# Designing against the strands and loop of a Mor activator domain

An arginine on one of the target's strands offers a binder both a positive charge and a long side chain to pack against. Nearby lie a tyrosine and a loop carrying neighbouring histidines. The target is a Mor transcription activator domain-containing protein from Sphingobium, and the design is a 65-residue minibinder. All structures and outcomes here are computed predictions of the interface, untested by experiment.

Target: MRGPGSYHGSDIFQAVADVIGVEATEKLCRALGGTRLYVPATIGAHHPIAVAVGPESAAKIADHFHRTVLALPKGLSRRERVLELRRTTEMTVQEIALATDYTEAGVYKILAEERGGQLDLFNTRIR

Starting binder: MSPAERMLRRAMRREPVDDWPNAEEELYMYLVERGYSPAEISREIDEFLRLLAIEMAEYERRAAQ

This is the structural model for those sequences.
């Protein structure tokens, strides 16, 4: 499946995304990723999970994962996601922009900054 | 007082009712740190959930009056 914002190599990421969707899982990983997360049977309103993804998604997490420990992958920023997609896929700039919620110009700018060049939308092809 | 009961009572003193369930995580972490076996941890979590259900039902009964 080609999905926006996928985290590579994480079986746990996909398991959670199957329950609450990719976007909410990315929010969870940005807030709590890189730690081991115990999931209680019911998640209260001020629990970091509920704060990160909202009460509806938190309830789904509790229903599916209660009494387990989730080793969530470290979340990538939107900029880091652009760079990761460029390195690990053959996605076009258009596809990356849609996947990361940037404009195409924004993606070109990020890629140009990473190369250390002074590139803009109209002067460079992105490979 | 069992660890389960202690953690629940602590949450009840400090938190709104909607957050009492969160103490299950604190209980789990405490039991792991103290070297409890998986079976002992399971029993304490079961007891916590049993006590929590009683206390939440009682809370709702009083609120309905």
């Amino acid at each position: 499946m080609r999905g926006p914002g996928s985290y590579h190599g994480s079986d746990i990421f996909q398991a959670v995304a199957d329950v609450i969707g990719v976007e909410a899982t990315e929010k969870l990983c940005r807030a709590l990723g890189g730690t081991r997360l115990y999931v209680p049977a019911t998640i209260g309103a001020h629990h970091p999970i509920a704060v990160a993804v909202g009460p509806e998604s938190a309830a789904k997490i509790a229903d599916h994962f209660h009494r387990t420990v989730l080793a969530l992958p470290k979340g990538l920023s939107r900029r880091e996601r652009v760079l990761e997609l460029r390195r690990t896929t053959e996605m076009t700039v258009q596809e990356i922009a849609l996947a990361t919620d940037y404009t195409e110009a924004g993606v070109y700018k990020i890629l140009a900054e990473e190369r250390g060049g002074q590139l803009d939308l109209f002067n460079t092809r992105i490979r | 007082m069992s660890p389960a009961e202690r953690m629940l009572r602590r949450a009840m003193r400090r938190e709104p009712v909607d957050d009492w369930p969160n103490a299950e995580e604190e209980l789990y972490m405490y039991l792991v740190e103290r070297g409890y076996s998986p079976a002992e941890i399971s029993r304490e979590i079961d007891e916590f959930l049993r006590l929590l259900a009683i206390e939440m039902a009682e809370y709702e009964r009083r609120a309905a009056q």

The binder's second helix meets the target's Tyr38 and the loop from Pro40 to His47, while its third helix meets Arg67 and Ala41. Every change is to the binder, and each mutant is compared with the reference, the best design so far.

## His47 and Arg67

Q: Is this binder improved by Glu25Asn + Ser42Asp + Ala57Arg?

A: It appears so, and this becomes the reference. Like the glutamate, Asn25 hydrogen bonds to the target's His47. It gives up packing on Tyr38, but bonds to that residue's backbone and packs against Pro40 and His47. Asp42 keeps a backbone hydrogen bond to the target's Arg67 and replaces serine's other bond with a salt bridge. Position 57 makes no lasting contact before or after. No single change can take the credit.

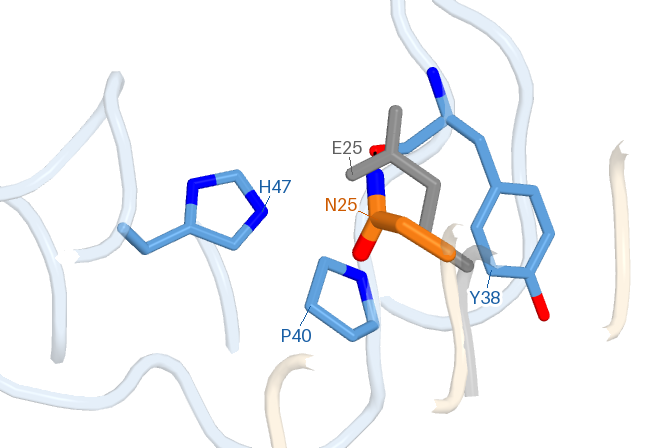
Glu25Asn beside Tyr38, Pro40 and His47, with the old side chain gray, the new one orange and target residues blue. Here and below, any dashes link polar atoms that lie close in one sampled model; only those that persist from model to model count as bonds in the text.

Q: Does the Asp42Lys mutant bind the target more tightly than the reference?

A: No, predicted binding is far weaker, with no reliable pose. Lysine puts a positive charge where aspartate paired with the target's Arg67, probably turning attraction into repulsion.

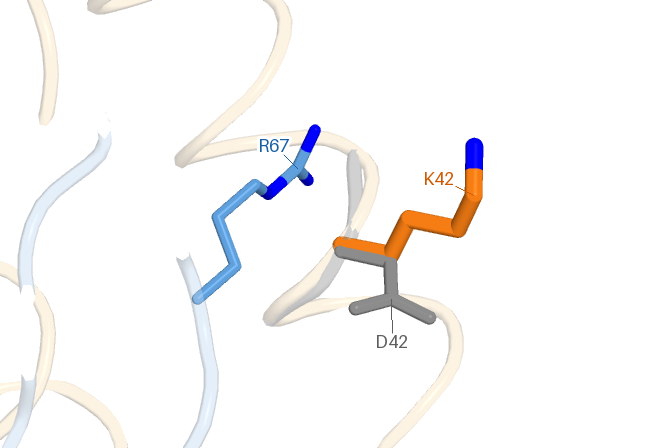
Asp42Lys beside the target's Arg67.

Q: How does Ile45Leu + Asp46Gln + Leu49Pro affect the favourability of binding?

A: It drops sharply in the model, and the pose becomes uncertain. The binder's Ile45 packed on the target's Arg67, Asp46 formed a salt bridge with it, and Leu49 rested on Ala41. Losing a charge or putting proline into the third helix could each be responsible.

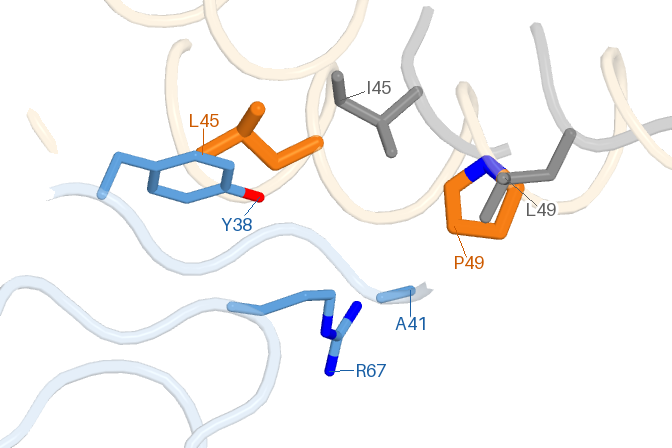
Ile45Leu + Leu49Pro near the target's Tyr38, Ala41 and Arg67.

## Tyr38 and the loop

Q: Does Glu24Tyr make the binder bind better?

A: No, it is predicted to bind much worse, without a dependable pose. The binder's Glu24 hydrogen bonds to the target's Tyr38 and the backbone of Ala41, while packing on Tyr38 and Pro40. A rigid ring probably cannot reproduce that arrangement.

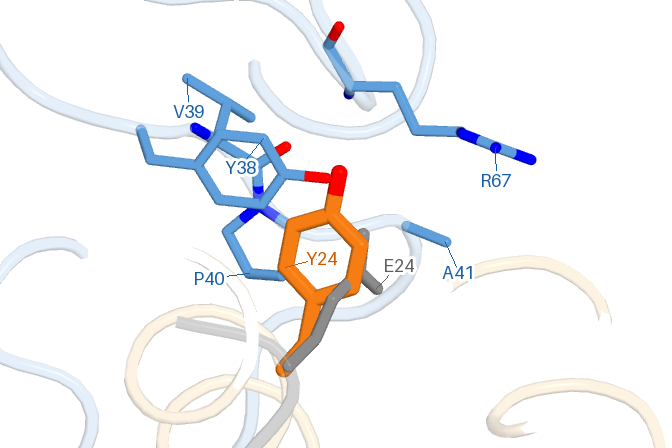
Glu24Tyr laid onto the earlier pose, by the target's Tyr38, Pro40 and Ala41.

Q: Does Leu49Ala leave binding better or worse than the reference?

A: Far worse, by prediction. The binder's Leu49 packed on the target's Ala41, whereas alanine only grazes Arg67. A methyl group seems too small to fill this hydrophobic contact.

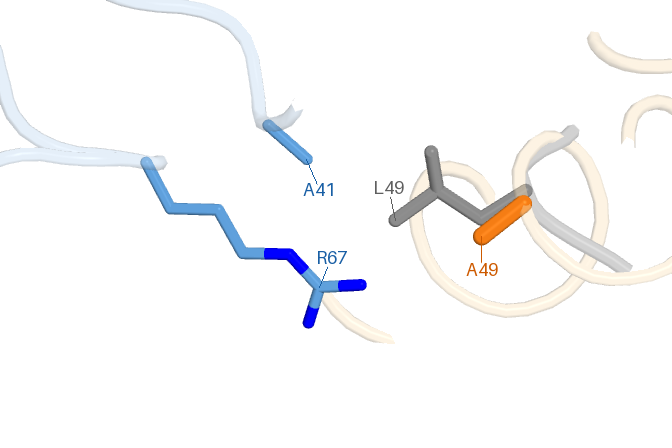
Leu49Ala near the target's Ala41 and Arg67.

Q: What happens to binding with Pro21Asp + Glu24Asp?

A: It is expected to fall steeply, and no convincing complex emerges. The binder's Pro21 packed on the target's Thr42, and aspartate puts a charge there. Asp24 keeps its charge but may be too short to reach Tyr38 and Ala41. The effects cannot be separated.

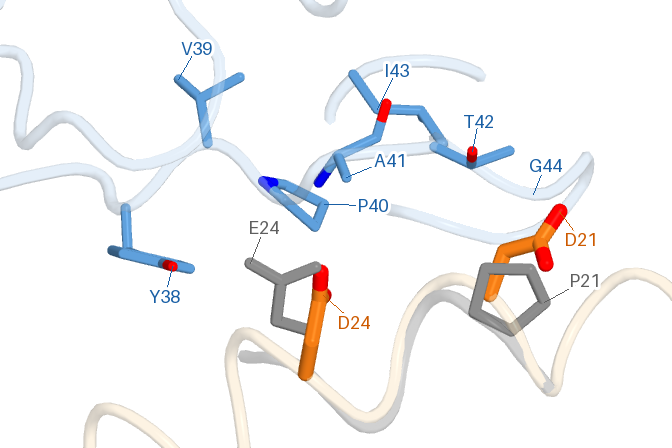
Pro21Asp + Glu24Asp laid onto the earlier pose, along the target's Tyr38 to Gly44.

Q: Does Asp19Ser + Pro21Tyr + Leu49Tyr improve the binder?

A: It appears not: modelled binding worsens greatly and the placement is doubtful. The binder's Asp19 hydrogen bonded to the target's His46 and the backbone of Ala45 and His46, and packed on His46. Serine may not manage all that, and the tyrosines may crowd Thr42 and Ala41.

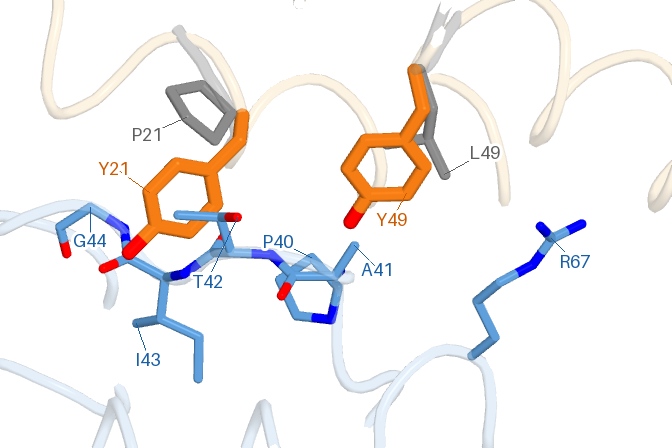
Pro21Tyr + Leu49Tyr laid onto the earlier pose, near the target's Ala41, Thr42 and Arg67.

## The partners of Arg67 and His47

Q: Does the Asp42Asn mutant bind more tightly than the reference?

A: No, computed binding is much weaker. The salt bridge and backbone hydrogen bond to the target's Arg67 give way to a faint touch. Asparagine is nearly aspartate's shape, which suggests that the charge matters, although neutral serine did bond here in the starting binder.

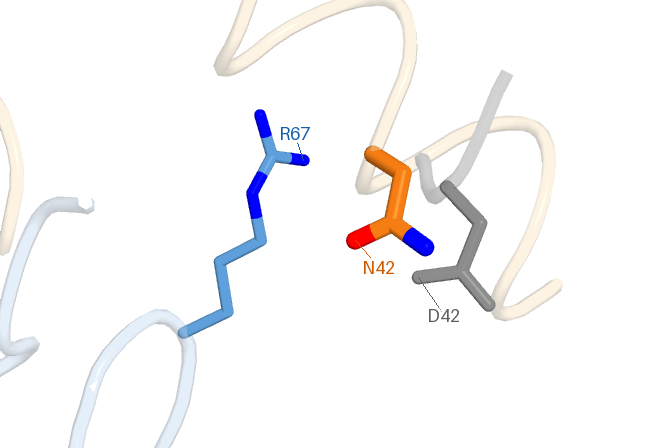
Asp42Asn beside the target's Arg67.

Q: How does binding favourability respond to Arg10Ala + Asn25Met + Asp42Ser?

A: It goes far down in the prediction, leaving no trustworthy pose. Methionine is poorly suited to replace Asn25's hydrogen bonds with the target's Tyr38 and His47, and serine cannot form a salt bridge with Arg67. The binder's Arg10, in the first helix, had no regular target contact. The blame could be shared.

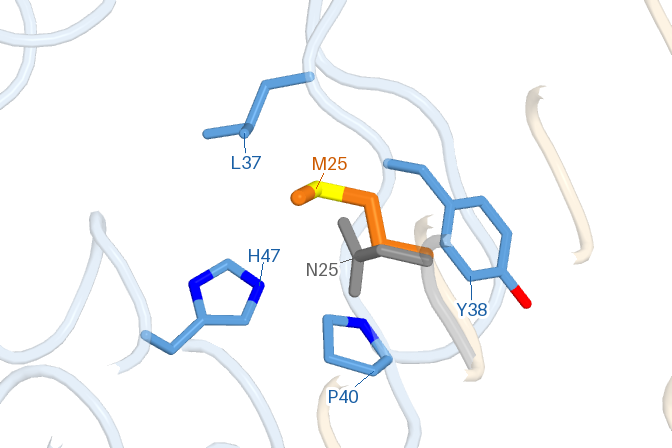
Asn25Met near the target's Tyr38, Pro40 and His47.

Q: Does Asn25Gln help the binder bind?

A: Yes, predicted binding goes up, making this the reference. The longer amide keeps the hydrogen bond to the target's His47 and packs on Tyr38, but loses the Tyr38 backbone bond and the packing on Pro40 and His47. These contacts do not readily explain the gain.

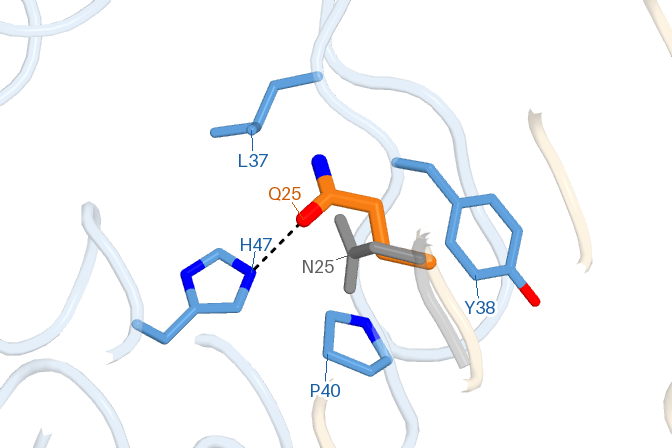
Asn25Gln near the target's Tyr38, Pro40 and His47.

Q: Is binding better or worse with Arg10Glu + Gln25Ser?

A: Better in the model, so both changes carry forward. Ser25 retains just the hydrogen bond to the target's His47, while the binder's Asn22 gains packing on Gly44. A smaller side chain may let the loop settle closer. Position 10 still has no steady contact, but its charge reversal could contribute.

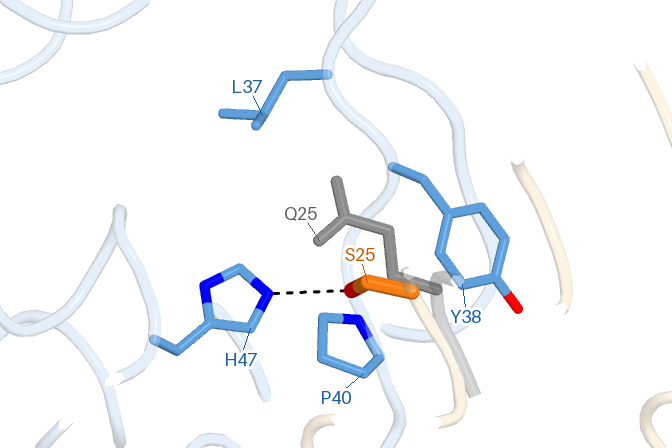
Gln25Ser near the target's Tyr38, Pro40 and His47.

Q: What does Ser25Glu + Glu33Ala do to binding?

A: It likely goes down a long way. Glu25 keeps the bond to the target's His47 and restores packing on Tyr38, but the binder's Asn22 no longer packs on Gly44. Position 33, in the second helix, has no lasting contact either way. Glutamine made the same contacts as Glu25 and fared well, so charge may be the trouble, though Glu33Ala cannot be excluded.

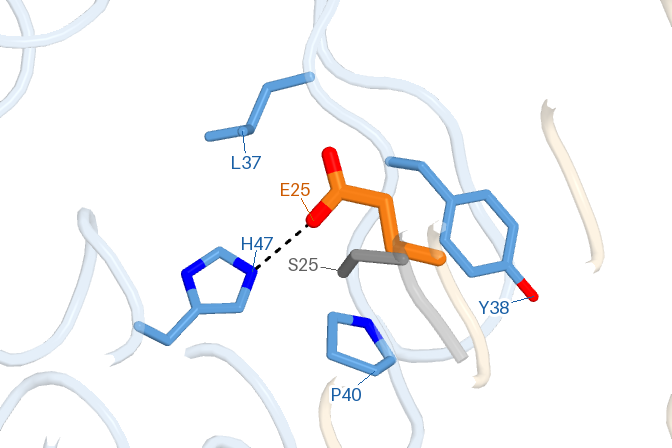
Ser25Glu near the target's Tyr38, Pro40 and His47.

## Around Tyr38, Pro40 and Ala41

Q: Is Glu24Asp + Asp42Ser an improvement?

A: It appears not: predicted binding is far worse, with no settled pose. The binder's acid facing the target's Tyr38 and Ala41 is shortened, and a charged partner of Arg67 is removed. Either could be costly.

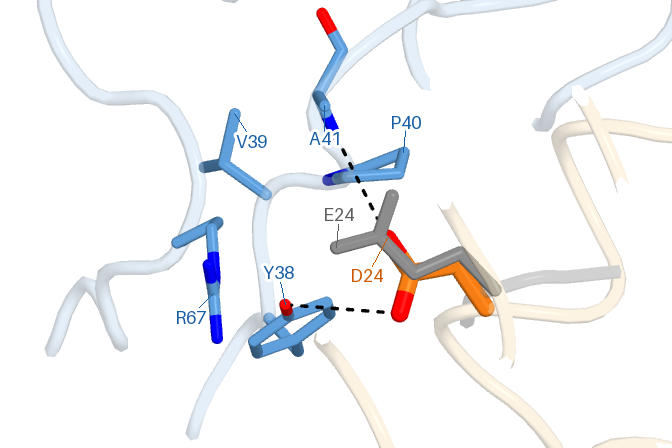
Glu24Asp near the target's Tyr38, Pro40 and Ala41.

Q: Does the Pro21Val + Glu24Arg + Leu49Asn mutant bind more tightly than the reference?

A: No, modelled binding is much weaker and the docking is unclear. Valine alters the contact with the target's Thr42, arginine cannot accept hydrogen bonds as Glu24 can, and asparagine makes the contact with Ala41 polar. Their separate costs are unknown.

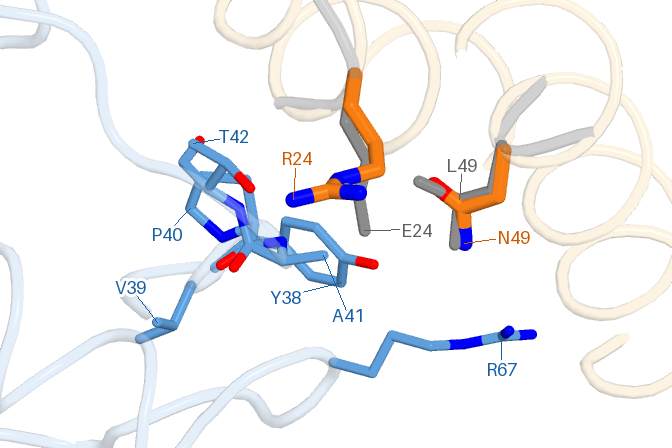
Glu24Arg + Leu49Asn laid onto the earlier pose, near the target's Tyr38, Ala41 and Arg67.

Q: How is the favourability of binding affected by Glu24Leu + Asp46Arg?

A: It is computed to fall heavily, without a credible pose. Leucine's side chain cannot hydrogen bond to the target's Tyr38 or Ala41, and the binder's Arg46 probably repels Arg67, which the aspartate attracted.

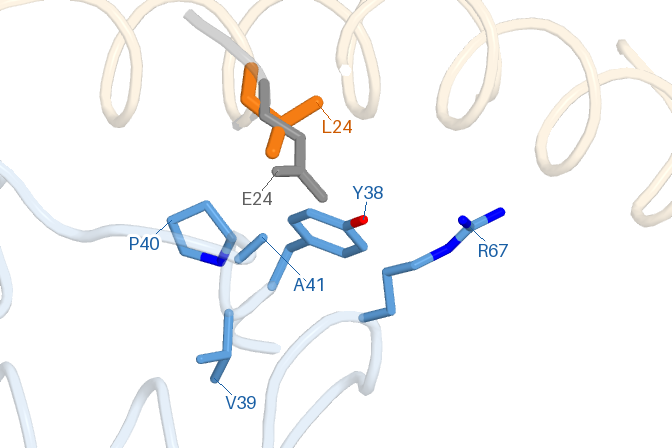
Glu24Leu laid onto the earlier pose, by the target's Tyr38, Pro40 and Ala41.

Q: Does Asp19Leu + Pro21Trp + Glu24Phe give better binding?

A: No, it is predicted to bind far worse and cannot be placed with confidence. Hydrophobic side chains replace the acids that bonded to the target's Tyr38, Ala41, Ala45 and His46, while a large ring replaces the proline on Thr42. Lost hydrogen bonds and crowding are both plausible causes.

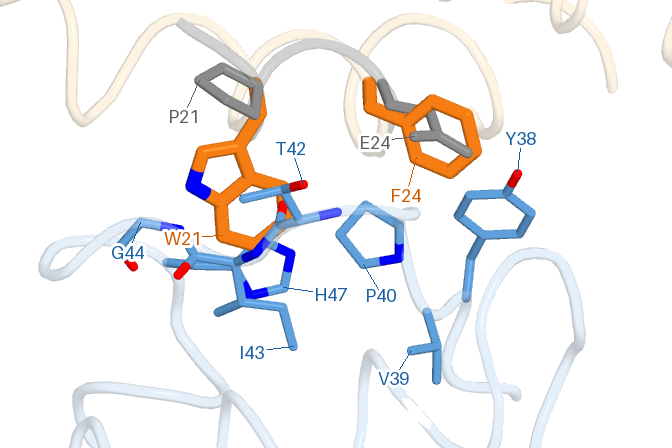
Pro21Trp + Glu24Phe laid onto the earlier pose, near the target's Tyr38, Pro40 and Thr42.

## What the target wants

The best design carries Arg10Glu + Glu25Ser + Ser42Asp + Ala57Arg relative to the start. It is predicted to bind far better, with a confidently modelled interface.

Final binder: MSPAERMLREAMRREPVDDWPNAESELYMYLVERGYSPAEIDREIDEFLRLLAIEMREYERRAAQ

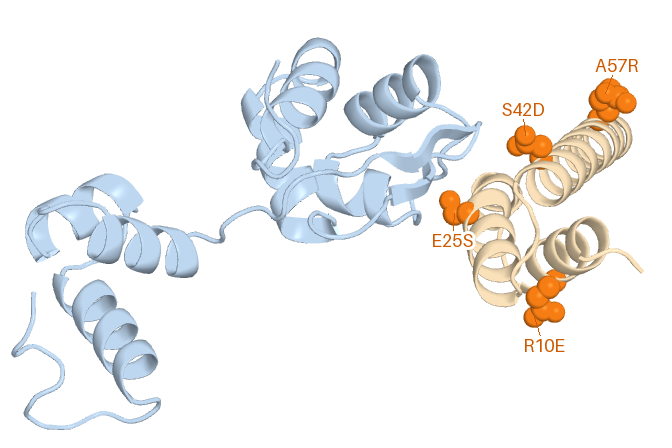
The final complex, with the target pale blue, the binder pale orange and side chains that differ from the start as orange spheres.

Around the target's Arg67, the predictions favor aspartates at binder positions 42 and 46, with Ile45 packed alongside. They also favor Leu49 against Ala41, and Glu24 bridging Tyr38 and the Ala41 backbone. Position 25 does best with a neutral polar side chain that bonds to His47, serine in the best design.

Along the loop, that design keeps Asp19 on Ala45 and His46, Pro21 on Thr42, and Asn22 on Gly44 and His47, while Tyr28 packs on Tyr38 and Val69. Positions 19, 21, 45 and 46 changed only in combinations, and 22 and 28 never changed, so their preferences are less certain.

The predictions argue against positive charges facing Arg67, neutralizing Asp42, shrinking Leu49, and replacing Glu24, since every mutant without that glutamate fares far worse.